The starting design was a 64-residue helical minibinder that sat against the strands and neighbouring loops of its target, a bacterial DUF5655 domain-containing protein. All structures described here were computer models of the complex, and all binding outcomes were predicted from them rather than measured.

Target sequence: MKRDRLPPLWSCPKCGAKFVSANMWHSCGRYRLEDLFATSEPHVFKMFQKFKRMVESCGPVTMIPQKTRVVFMVRMRFAGATVRKTNLRVGLILERKLPDDPRIEKIDTFSPHSHGHYFRIDRANQLDKTMLGWIREAHDSGTQKHFERRGNAVRREKPGIRR

Starting binder sequence: QNEKFFKKFLKTKSGKSTMSFVKSMFDDDEVKQIEEKMKKAKNKKDIEMVLMASMAGDENFTLN

Here is the predicted structure of the unmutated complex.
């Protein structure tokens, strides 16, 4: 399935975060990124900065700081990092189950095509080229717009706008 | 009554994994809202729809 181009982004008037649709669920500035690392060892923040750069290298993303973690989304949430005292727990949502890798703590399957992977990252060099490839897969999945559901809300996609 | 499937689902390994994941990706207030929506689920497909809508940030989605 091909991914469509992103529509013009809506900026939250309260916090400035940008989303593909108005009034998206988010923390709305409740948590500052720096506060998440206040009790962590300094290398945890440096690992997060590397992870964030890798995520951002894949294309447009919105970062949502929460109480103990940071979540990344495009059209959908696709990645995150939980902050621990001495390490980082990286989460990636992929459309396939990865084979065994010593960094993987857990894999949760939600549907045949949606699997949450949790990685324990103790050192920056564990965020390597292989991990970047997986981050790109997750980012691509997060740009998909095939969610059209029956219910009280109908998510409408803008037609392809001129170039 | 209206929570019968959801209560049974939560006892399964799949249900526990799903809620652990939800709690790992959403703030407490959002988790509560997601749980309220999932309580209306009649099957696992309904759970998956609520989860996908939540991952897309669609707070207005509800099961009927």
């Amino acid at each position: 399935m091909k991914r469509d181009r992103l529509p013009p982004l809506w900026s939250c008037p309260k916090c400035g975060a940008k989303f593909v649709s108005a009034n998206m669920w988010h923390s709305c500035g409740r948590y500052r990124l720096e506060d998440l690392f206040a009790t962590s060892e300094p290398h945890v923040f440096k690992m997060f900065q590397k992870f964030k750069r890798m995520v951002e290298s894949c294309g447009p993303v919105t970062m949502i700081p929460q109480k103990t973690r940071v979540v990344f989304m495009v059209r959908m949430r696709f990645a995150g990092a939980t902050v621990r005292k001495t390490n980082l727990r990286v989460g990636l949502i992929l459309e396939r189950k990865l084979p065994d890798d010593p960094r993987i703590e857990k894999i949760d399957t939600f549907s045949p095509h949606s699997h949450g992977h949790y990685f324990r990252i103790d050192r920056a060099n564990q965020l390597d080229k292989t991990m970047l490839g997986w981050i790109r897969e997750a980012h691509d999945s997060g740009t998909q717009k095939h969610f059209e559901r029956r219910g009280n809300a109908v998510r409408r996609e803008k037609p392809g706008i001129r170039r | 009554q209206n929570e019968k499937f959801f209560k049974k689902f939560l006892k399964t390994k799949s249900g526990k994994s799903t809620m652990s994941f939800v709690k790992s990706m959403f703030d407490d207030d959002e988790v509560k809202q997601i749980e309220e929506k999932m309580k209306k689920a009649k099957n696992k497909k309904d759970i998956e729809m609520v989860l996908m809508a939540s991952m897309a940030g669609d707070e207005n989605f509800t099961l009927n």

Binder helix 2 lay along the target's strands, with Phe21 against target Ile93 and Phe110 and Met25 against target Arg77. In the following loop, binder Asp27 reached target Ser27, Tyr31 and Gln66. Helix 3 leaned on target Trp25, while helix 4 met target Met76, Arg77, Phe110 and Phe147. Each mutant of the binder was made from the running best, initially this design, and compared with it.

The interaction made by the Gly57Glu+Phe61His mutant was predicted to lose strength against the running best. Both positions lay in the binder's C-terminal loop. Gly57 had only grazed the target, whereas Glu57 contacted target Met24 and Met73 and formed a backbone hydrogen bond with Arg75. However, His61 lacked the phenylalanine's contact with target Arg149, the binder moved, and its Glu59 left target Trp25. These losses may have outweighed the gains.

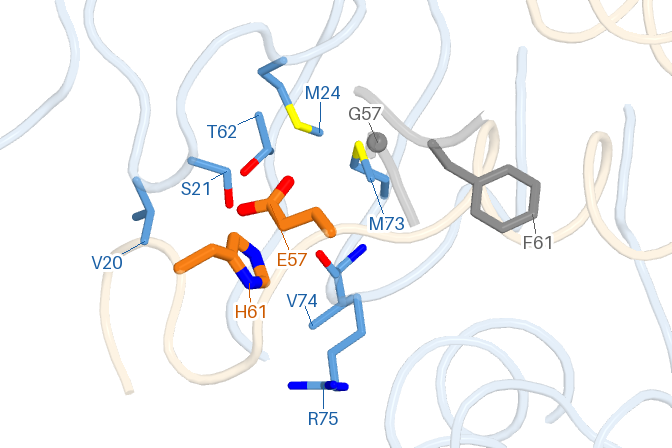
Gly57Glu+Phe61His near target Met24, Met73 and Arg75, with the old binder overlaid on the new pose, old side chains in gray, new ones in orange and target residues in blue. The close-ups each come from a single predicted structure, whose polar contacts are dashed; the text goes by what most predictions agree on, which may be fewer bonds.

By the model's reckoning, Phe21Tyr+Ala53Val was a weaker binder than the running best. Tyr21 still rested on target Ile93 and Phe110, but Val53 in helix 4 lost the alanine's contact with target Phe147, and binder Met55 no longer lay against target Arg77. Either substitution could have been responsible.

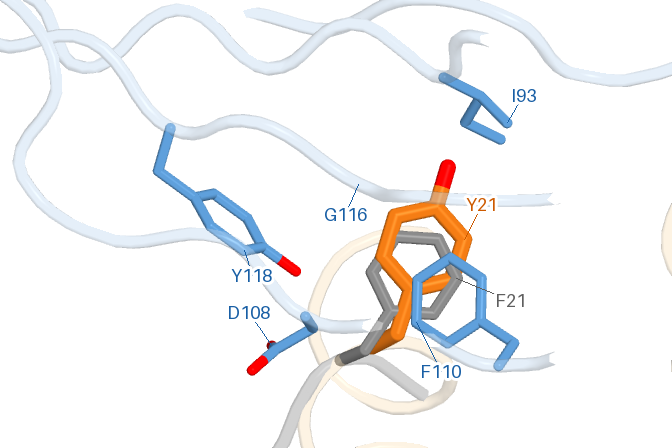
Phe21Tyr beside target Ile93, Asp108 and Phe110.

With Met55Leu, the binder was expected to bind more tightly. This helix 4 position kept its backbone hydrogen bond to target Arg77 but exchanged packing against that residue for contacts with target Met76, Ile93 and Phe110. Binder Phe21 and Ser24 also gained contacts with target Gly116 and Tyr118, respectively. Branched leucine probably fitted the hydrophobic patch better than flexible methionine, and the substitution was carried forward.

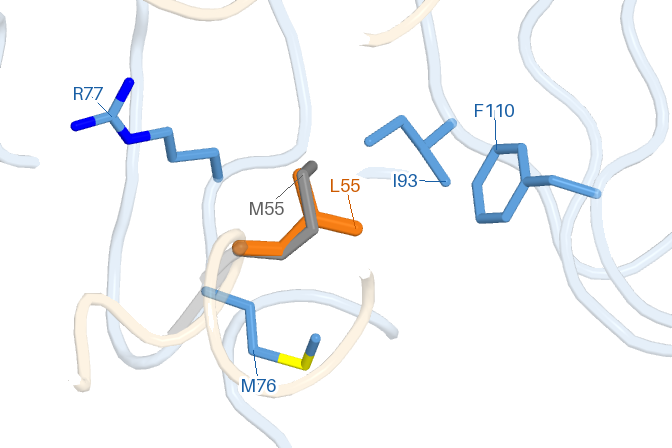
Met55Leu among target Met76, Arg77, Ile93 and Phe110.

Applied to the running best, Asp27Glu+Met52Lys favored binding in the model. Asp27 had hydrogen-bonded to target Ser27 and touched Gln66. With the binder repositioned, the longer Glu27 ran along target Gln66 to Arg69, making hydrogen bonds to Lys67 and Thr68 and a salt bridge with Arg69. Lys52 in helix 4 kept the contact with target Met76 but not Phe147. Glutamate's extra reach may have helped, although its effect was not isolated. Both substitutions were retained.

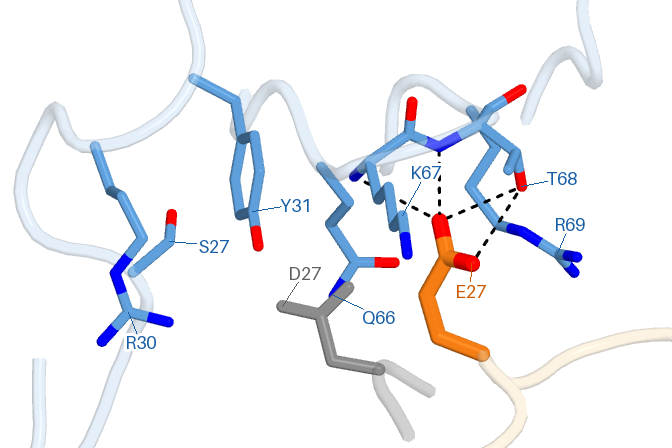
Asp27Glu with target Ser27, Gln66, Lys67, Thr68 and Arg69.

The modelled interaction of the Glu59Phe mutant kept the strength of the running best. Either side chain at this loop position lay against target Trp25. Binder Asp29 and Glu30 gained contact with the same ring to no evident advantage, and the substitution was not kept.

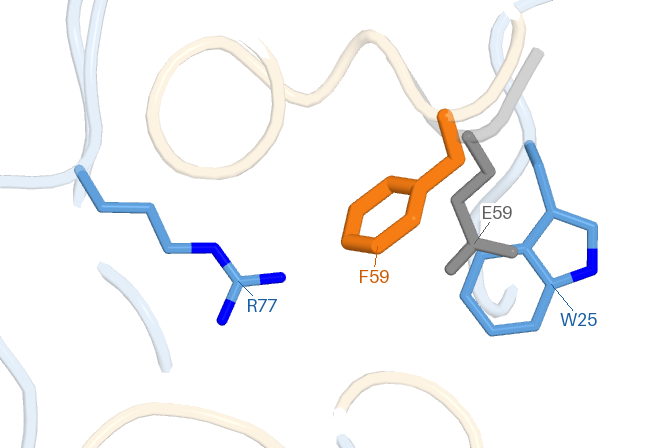
Glu59Phe near target Trp25 and Arg77.

The model rated Lys52Arg+Leu55Met a weaker binder than the running best. Arg52 touched target Met76 as lysine had, while Met55 kept its backbone bond but gave up leucine's packing with target Arg77, Ile93 and Phe110. Given the earlier result for Met55Leu alone, the reversion was the likelier cause.

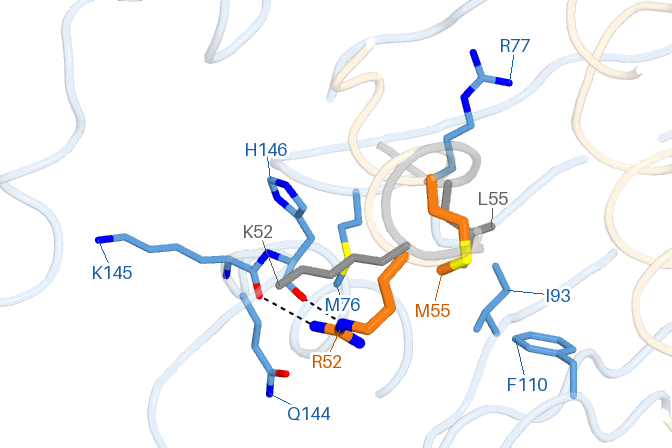
Lys52Arg+Leu55Met with target Met76, Arg77, Ile93 and Phe110.

With Glu27Arg, the binder was expected to bind far less tightly. The salt bridge to target Arg69 and the hydrogen bonds to Lys67 and Thr68 disappeared. Arg27 instead bonded to the backbone of target His26, close to the like charge of target Arg30, and the binder shifted. A positive side chain was probably repelled by this basic part of the target.

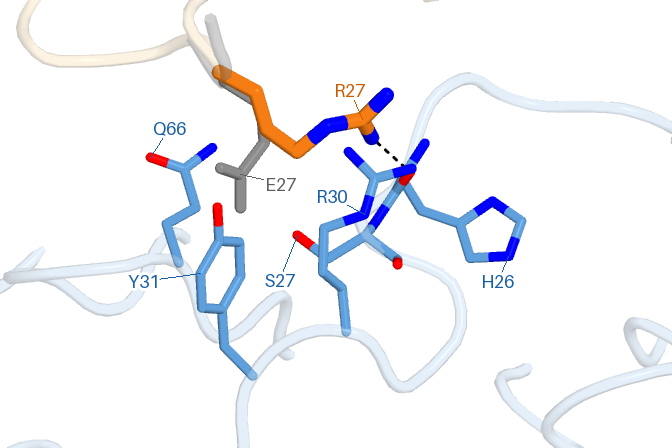
Glu27Arg near target His26, Arg30 and Gln66, with the old binder overlaid on the new pose.

Introduced into the running best, Met25Phe was computed to be binding-neutral. The ring kept methionine's contacts with target Arg77 and Ile93 and added Ala79 and Tyr118. However, its backbone no longer bonded to target Arg77, and binder Leu55 ceased to pack against that residue. Gains and losses may have cancelled, and Met25 stayed.

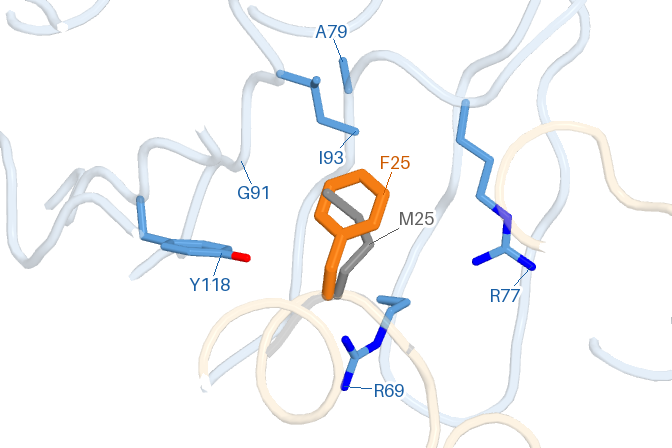
Met25Phe among target Arg77, Ala79, Ile93 and Tyr118.

The predicted interaction of Ala56Val+Asn64Ala matched the running best in strength. Ala56 in helix 4 had only brushed the target, whereas valine settled against target Met76 and His146. Binder Leu55 meanwhile lost contact with target Ile93, possibly offsetting the gain, and the binder's terminal residue made no lasting contact in either form. Neither substitution was retained.

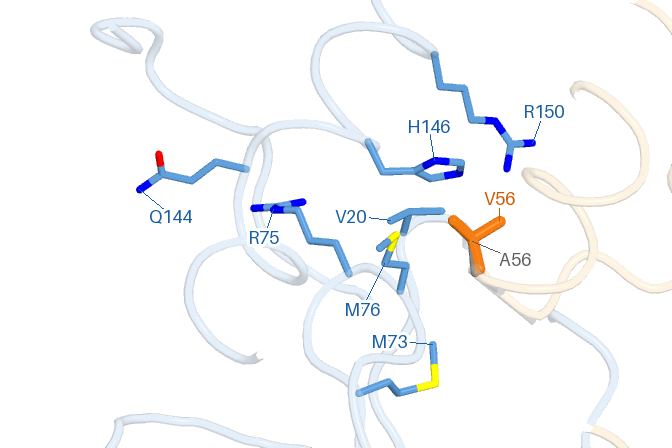
Ala56Val beside target Met76 and His146.

By the model's reckoning, Phe21Gln was a much weaker binder than the running best. Phe21 had covered target Ile93, Asp108, Phe110 and Gly116 and made a backbone hydrogen bond to Asp108. Glutamine kept only the Phe110 contact. Binder Leu55 also parted from target Phe110, and binder Met25 lost its backbone bond to target Arg69. A polar amide appeared to be a poor replacement for a ring on this largely nonpolar surface.

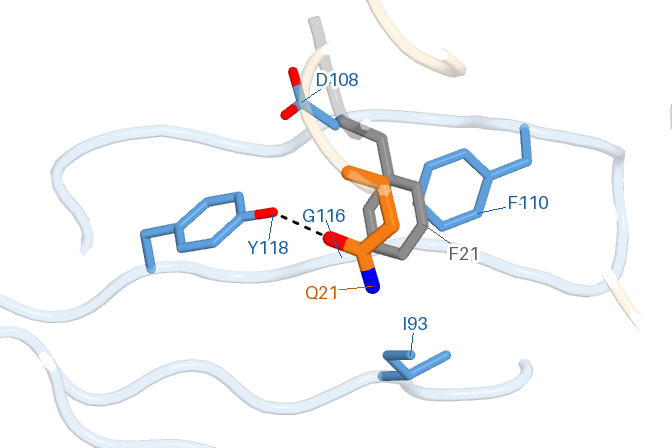
Phe21Gln with target Ile93, Asp108, Phe110 and Gly116.

With Glu27Gln+Phe61Tyr, binding was expected to be far looser. Gln27 still touched target Gln66 and bonded to the Lys67 backbone, but lacked the Arg69 salt bridge and the bonds to Thr68. Binder position 61 moved from target Arg155 to Phe147 and Ala153, and the whole binder was displaced. Loss of the negative charge may have mattered in this background, but could not be separated from the effect of Tyr61.

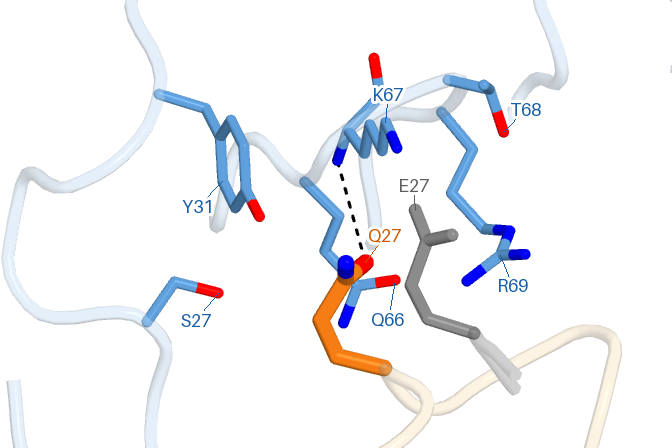
Glu27Gln beside target Gln66, Lys67, Thr68 and Arg69.

Applied alone to the running best, Phe21Tyr strongly disfavored predicted binding. Tyrosine kept contact with target Ile93, Phe110 and Gly116 and reached Tyr118, but lost both the packing and the backbone bond with Asp108. The binder moved, and despite some new contacts, helix 2 lost hydrogen bonds to target Thr109, Lys106 and Arg69. The site seemed unable to accept the added hydroxyl without a costly rearrangement.

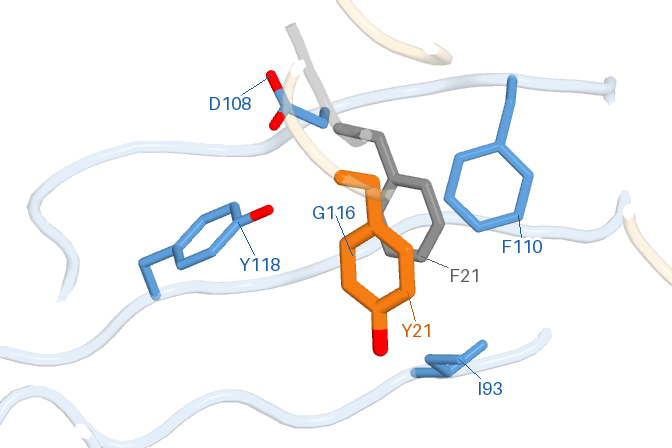
Phe21Tyr among target Ile93, Asp108, Phe110, Gly116 and Tyr118.

The interaction made by Met25Trp+Leu51Val was predicted to gain strength over the running best. Where methionine had rested on target Arg77 and Ile93, the binder's new tryptophan spread across target Val71, Phe78, Ala79, Gly80, Gly91, Leu92, Ile93 and Tyr118 and hydrogen-bonded to Tyr118. The small glycine and alanine residues of these strands presumably left room for an indole. Val51 in helix 4 touched target Phe110 as leucine had, so tryptophan was the more plausible contributor, though it was not tested alone. Binder Glu27 loosened its hold on target Lys67 and Thr68. Both substitutions were carried forward.

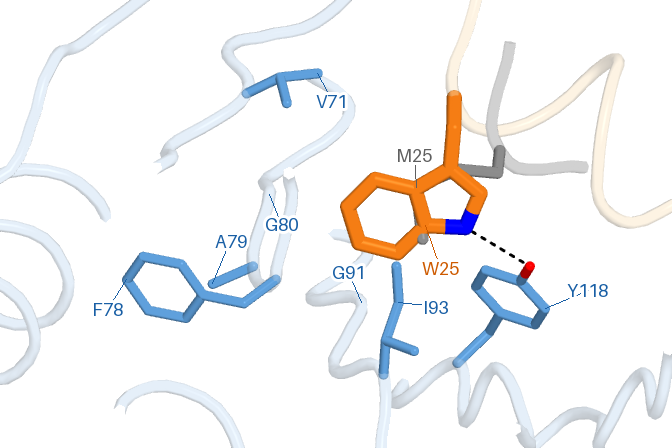
Met25Trp with target Val71, Phe78, Ala79, Gly80, Gly91, Ile93 and Tyr118.

The model judged Asn60Phe as good a binder as the running best. Asn60 had made no persistent contact, and phenylalanine reached target Asn23. This contact between loops apparently added little, and the substitution was not kept.

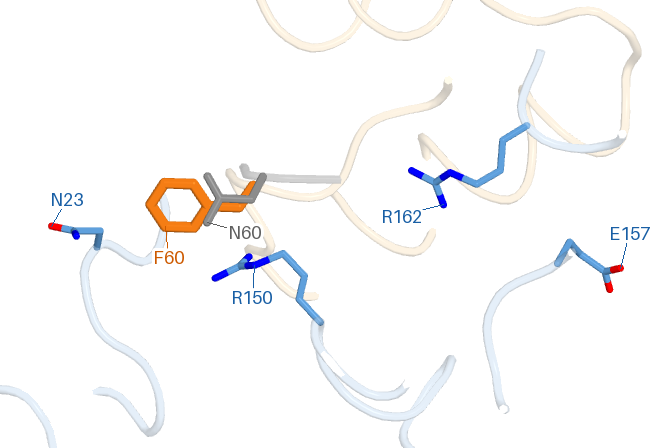
Asn60Phe near target Asn23 and Arg150.

With Glu30Pro+Glu59Ile, the binder was expected to bind much less tightly. Pro30 in helix 3 lay against target Trp25 in place of glutamate's salt bridge with target Arg77, and Ile59 still touched target Trp25 but could not hydrogen-bond to it. The binder shifted, and its own Trp25 and Phe26 lost backbone bonds to target Arg77 and Arg69, respectively. Binder Glu27 regained its salt bridge with target Arg69, but the lost polar contacts, and perhaps backbone strain from proline, seemed to count for more.

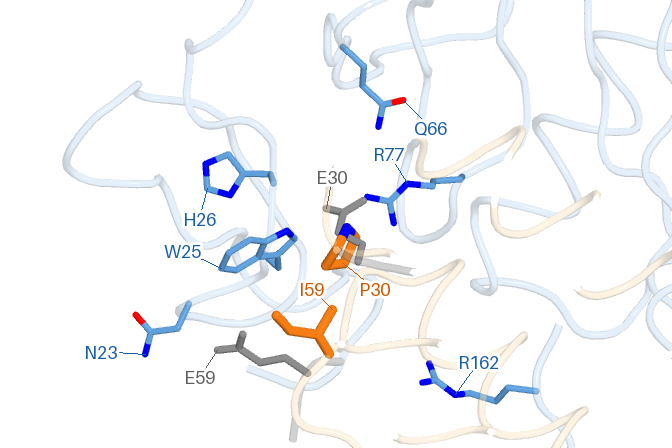
Glu30Pro+Glu59Ile with target Trp25 and Arg77.

In the running best, Glu27Asp was predicted to be binding-neutral. Glu27, which in this background lacked the salt bridge to target Arg69, touched target Gln66 and bonded to the Lys67 backbone. Aspartate did both and added a hydrogen bond to target Ser27, suggesting that the extra length was dispensable here. Glu27 stayed.

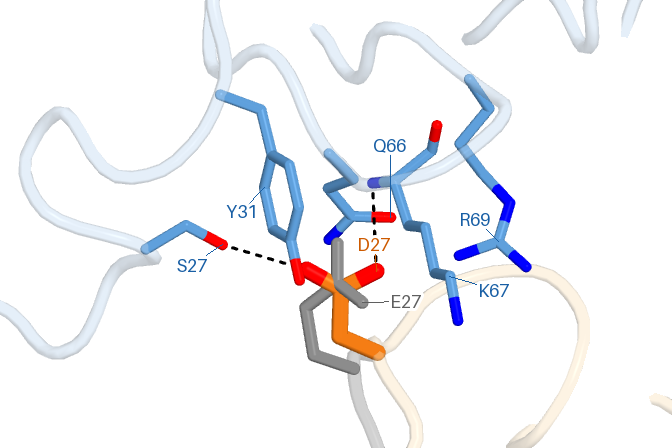
Glu27Asp beside target Ser27, Gln66 and Lys67.

The computed interaction of Phe26Asp+Glu48His lost a great deal of strength against the running best. In the loop after helix 2, Asp26 replaced the ring's packing against target Arg77 with a salt bridge. His48 in helix 4 kept the contact with target Ser111 and added a bond to the Phe110 backbone. Binder Trp25, however, lost its backbone bond to target Gln66 and its packing with Tyr118. Removing the ring may have unsettled the adjacent tryptophan, although a cost from His48 could not be excluded.

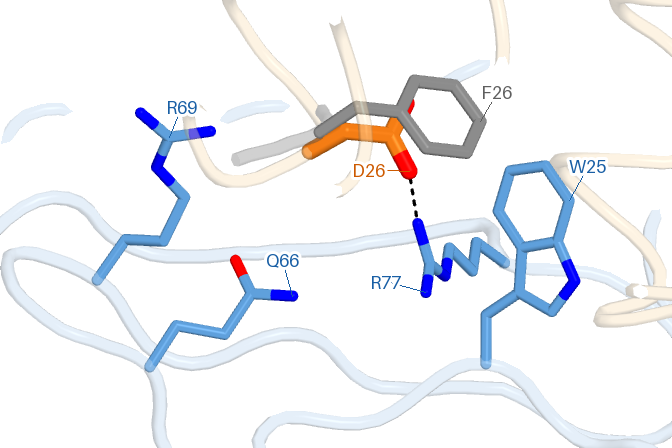
Phe26Asp near target Gln66, Arg69 and Arg77.

By the model's reckoning, Glu27Gly+Asn60Asp bound as well as the running best. Glycine gave up the bond to target Lys67 and only skimmed Gln66 and Arg69, while Asp60, like asparagine, found no stable partner. The side chain at binder position 27 thus appeared to contribute little in this background. Neither substitution was retained.

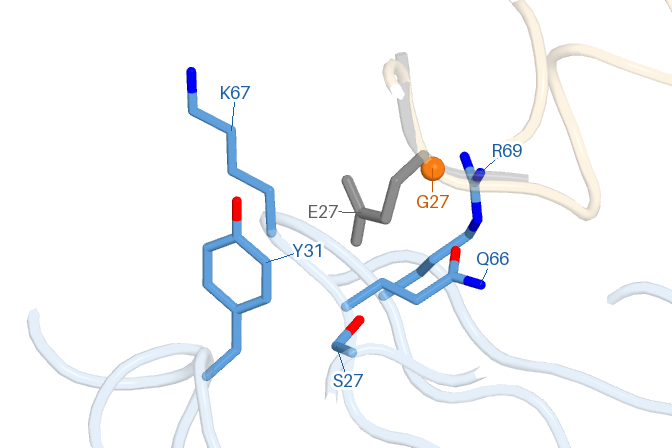
Glu27Gly with target Gln66, Lys67 and Arg69.

The best design overall carried Met25Trp+Asp27Glu+Leu51Val+Met52Lys+Met55Leu. It was predicted to bind far better than the starting design, and its interface was modelled with confidence.

Final binder sequence: QNEKFFKKFLKTKSGKSTMSFVKSWFEDDEVKQIEEKMKKAKNKKDIEMVVKASLAGDENFTLN

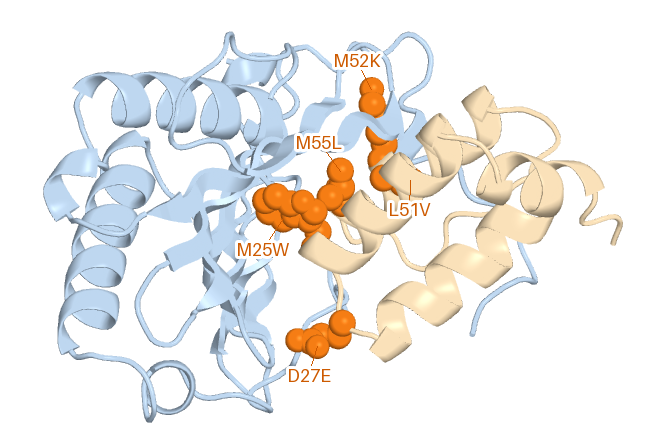
The final complex, with the target in pale blue, the binder in pale orange and the side chains that differ from the start as orange spheres.

Taken together, the predictions favored a binder that covered the target's strands with well-fitted hydrophobic side chains. These were phenylalanine at position 21 and leucine at 55, both against target Ile93 and Phe110, and tryptophan at 25, introduced alongside Val51, over target Ala79, Gly80 and Gly91. Around this core, they favored keeping binder Phe26 and Glu30 against target Arg77, although that evidence came from double mutants. At binder position 27, glutamate appeared useful while it bridged to target Arg69, but aspartate or glycine served equally once Met25Trp+Leu51Val was present.

The predictions disfavored glutamine or tyrosine at binder position 21, arginine at 27 and methionine at 55, as well as the pairs that placed aspartate at 26 or proline at 30. Larger hydrophobic residues at 56, 59 or 60 brought no predicted gain, suggesting that added bulk paid off only where it matched the shape of the central site.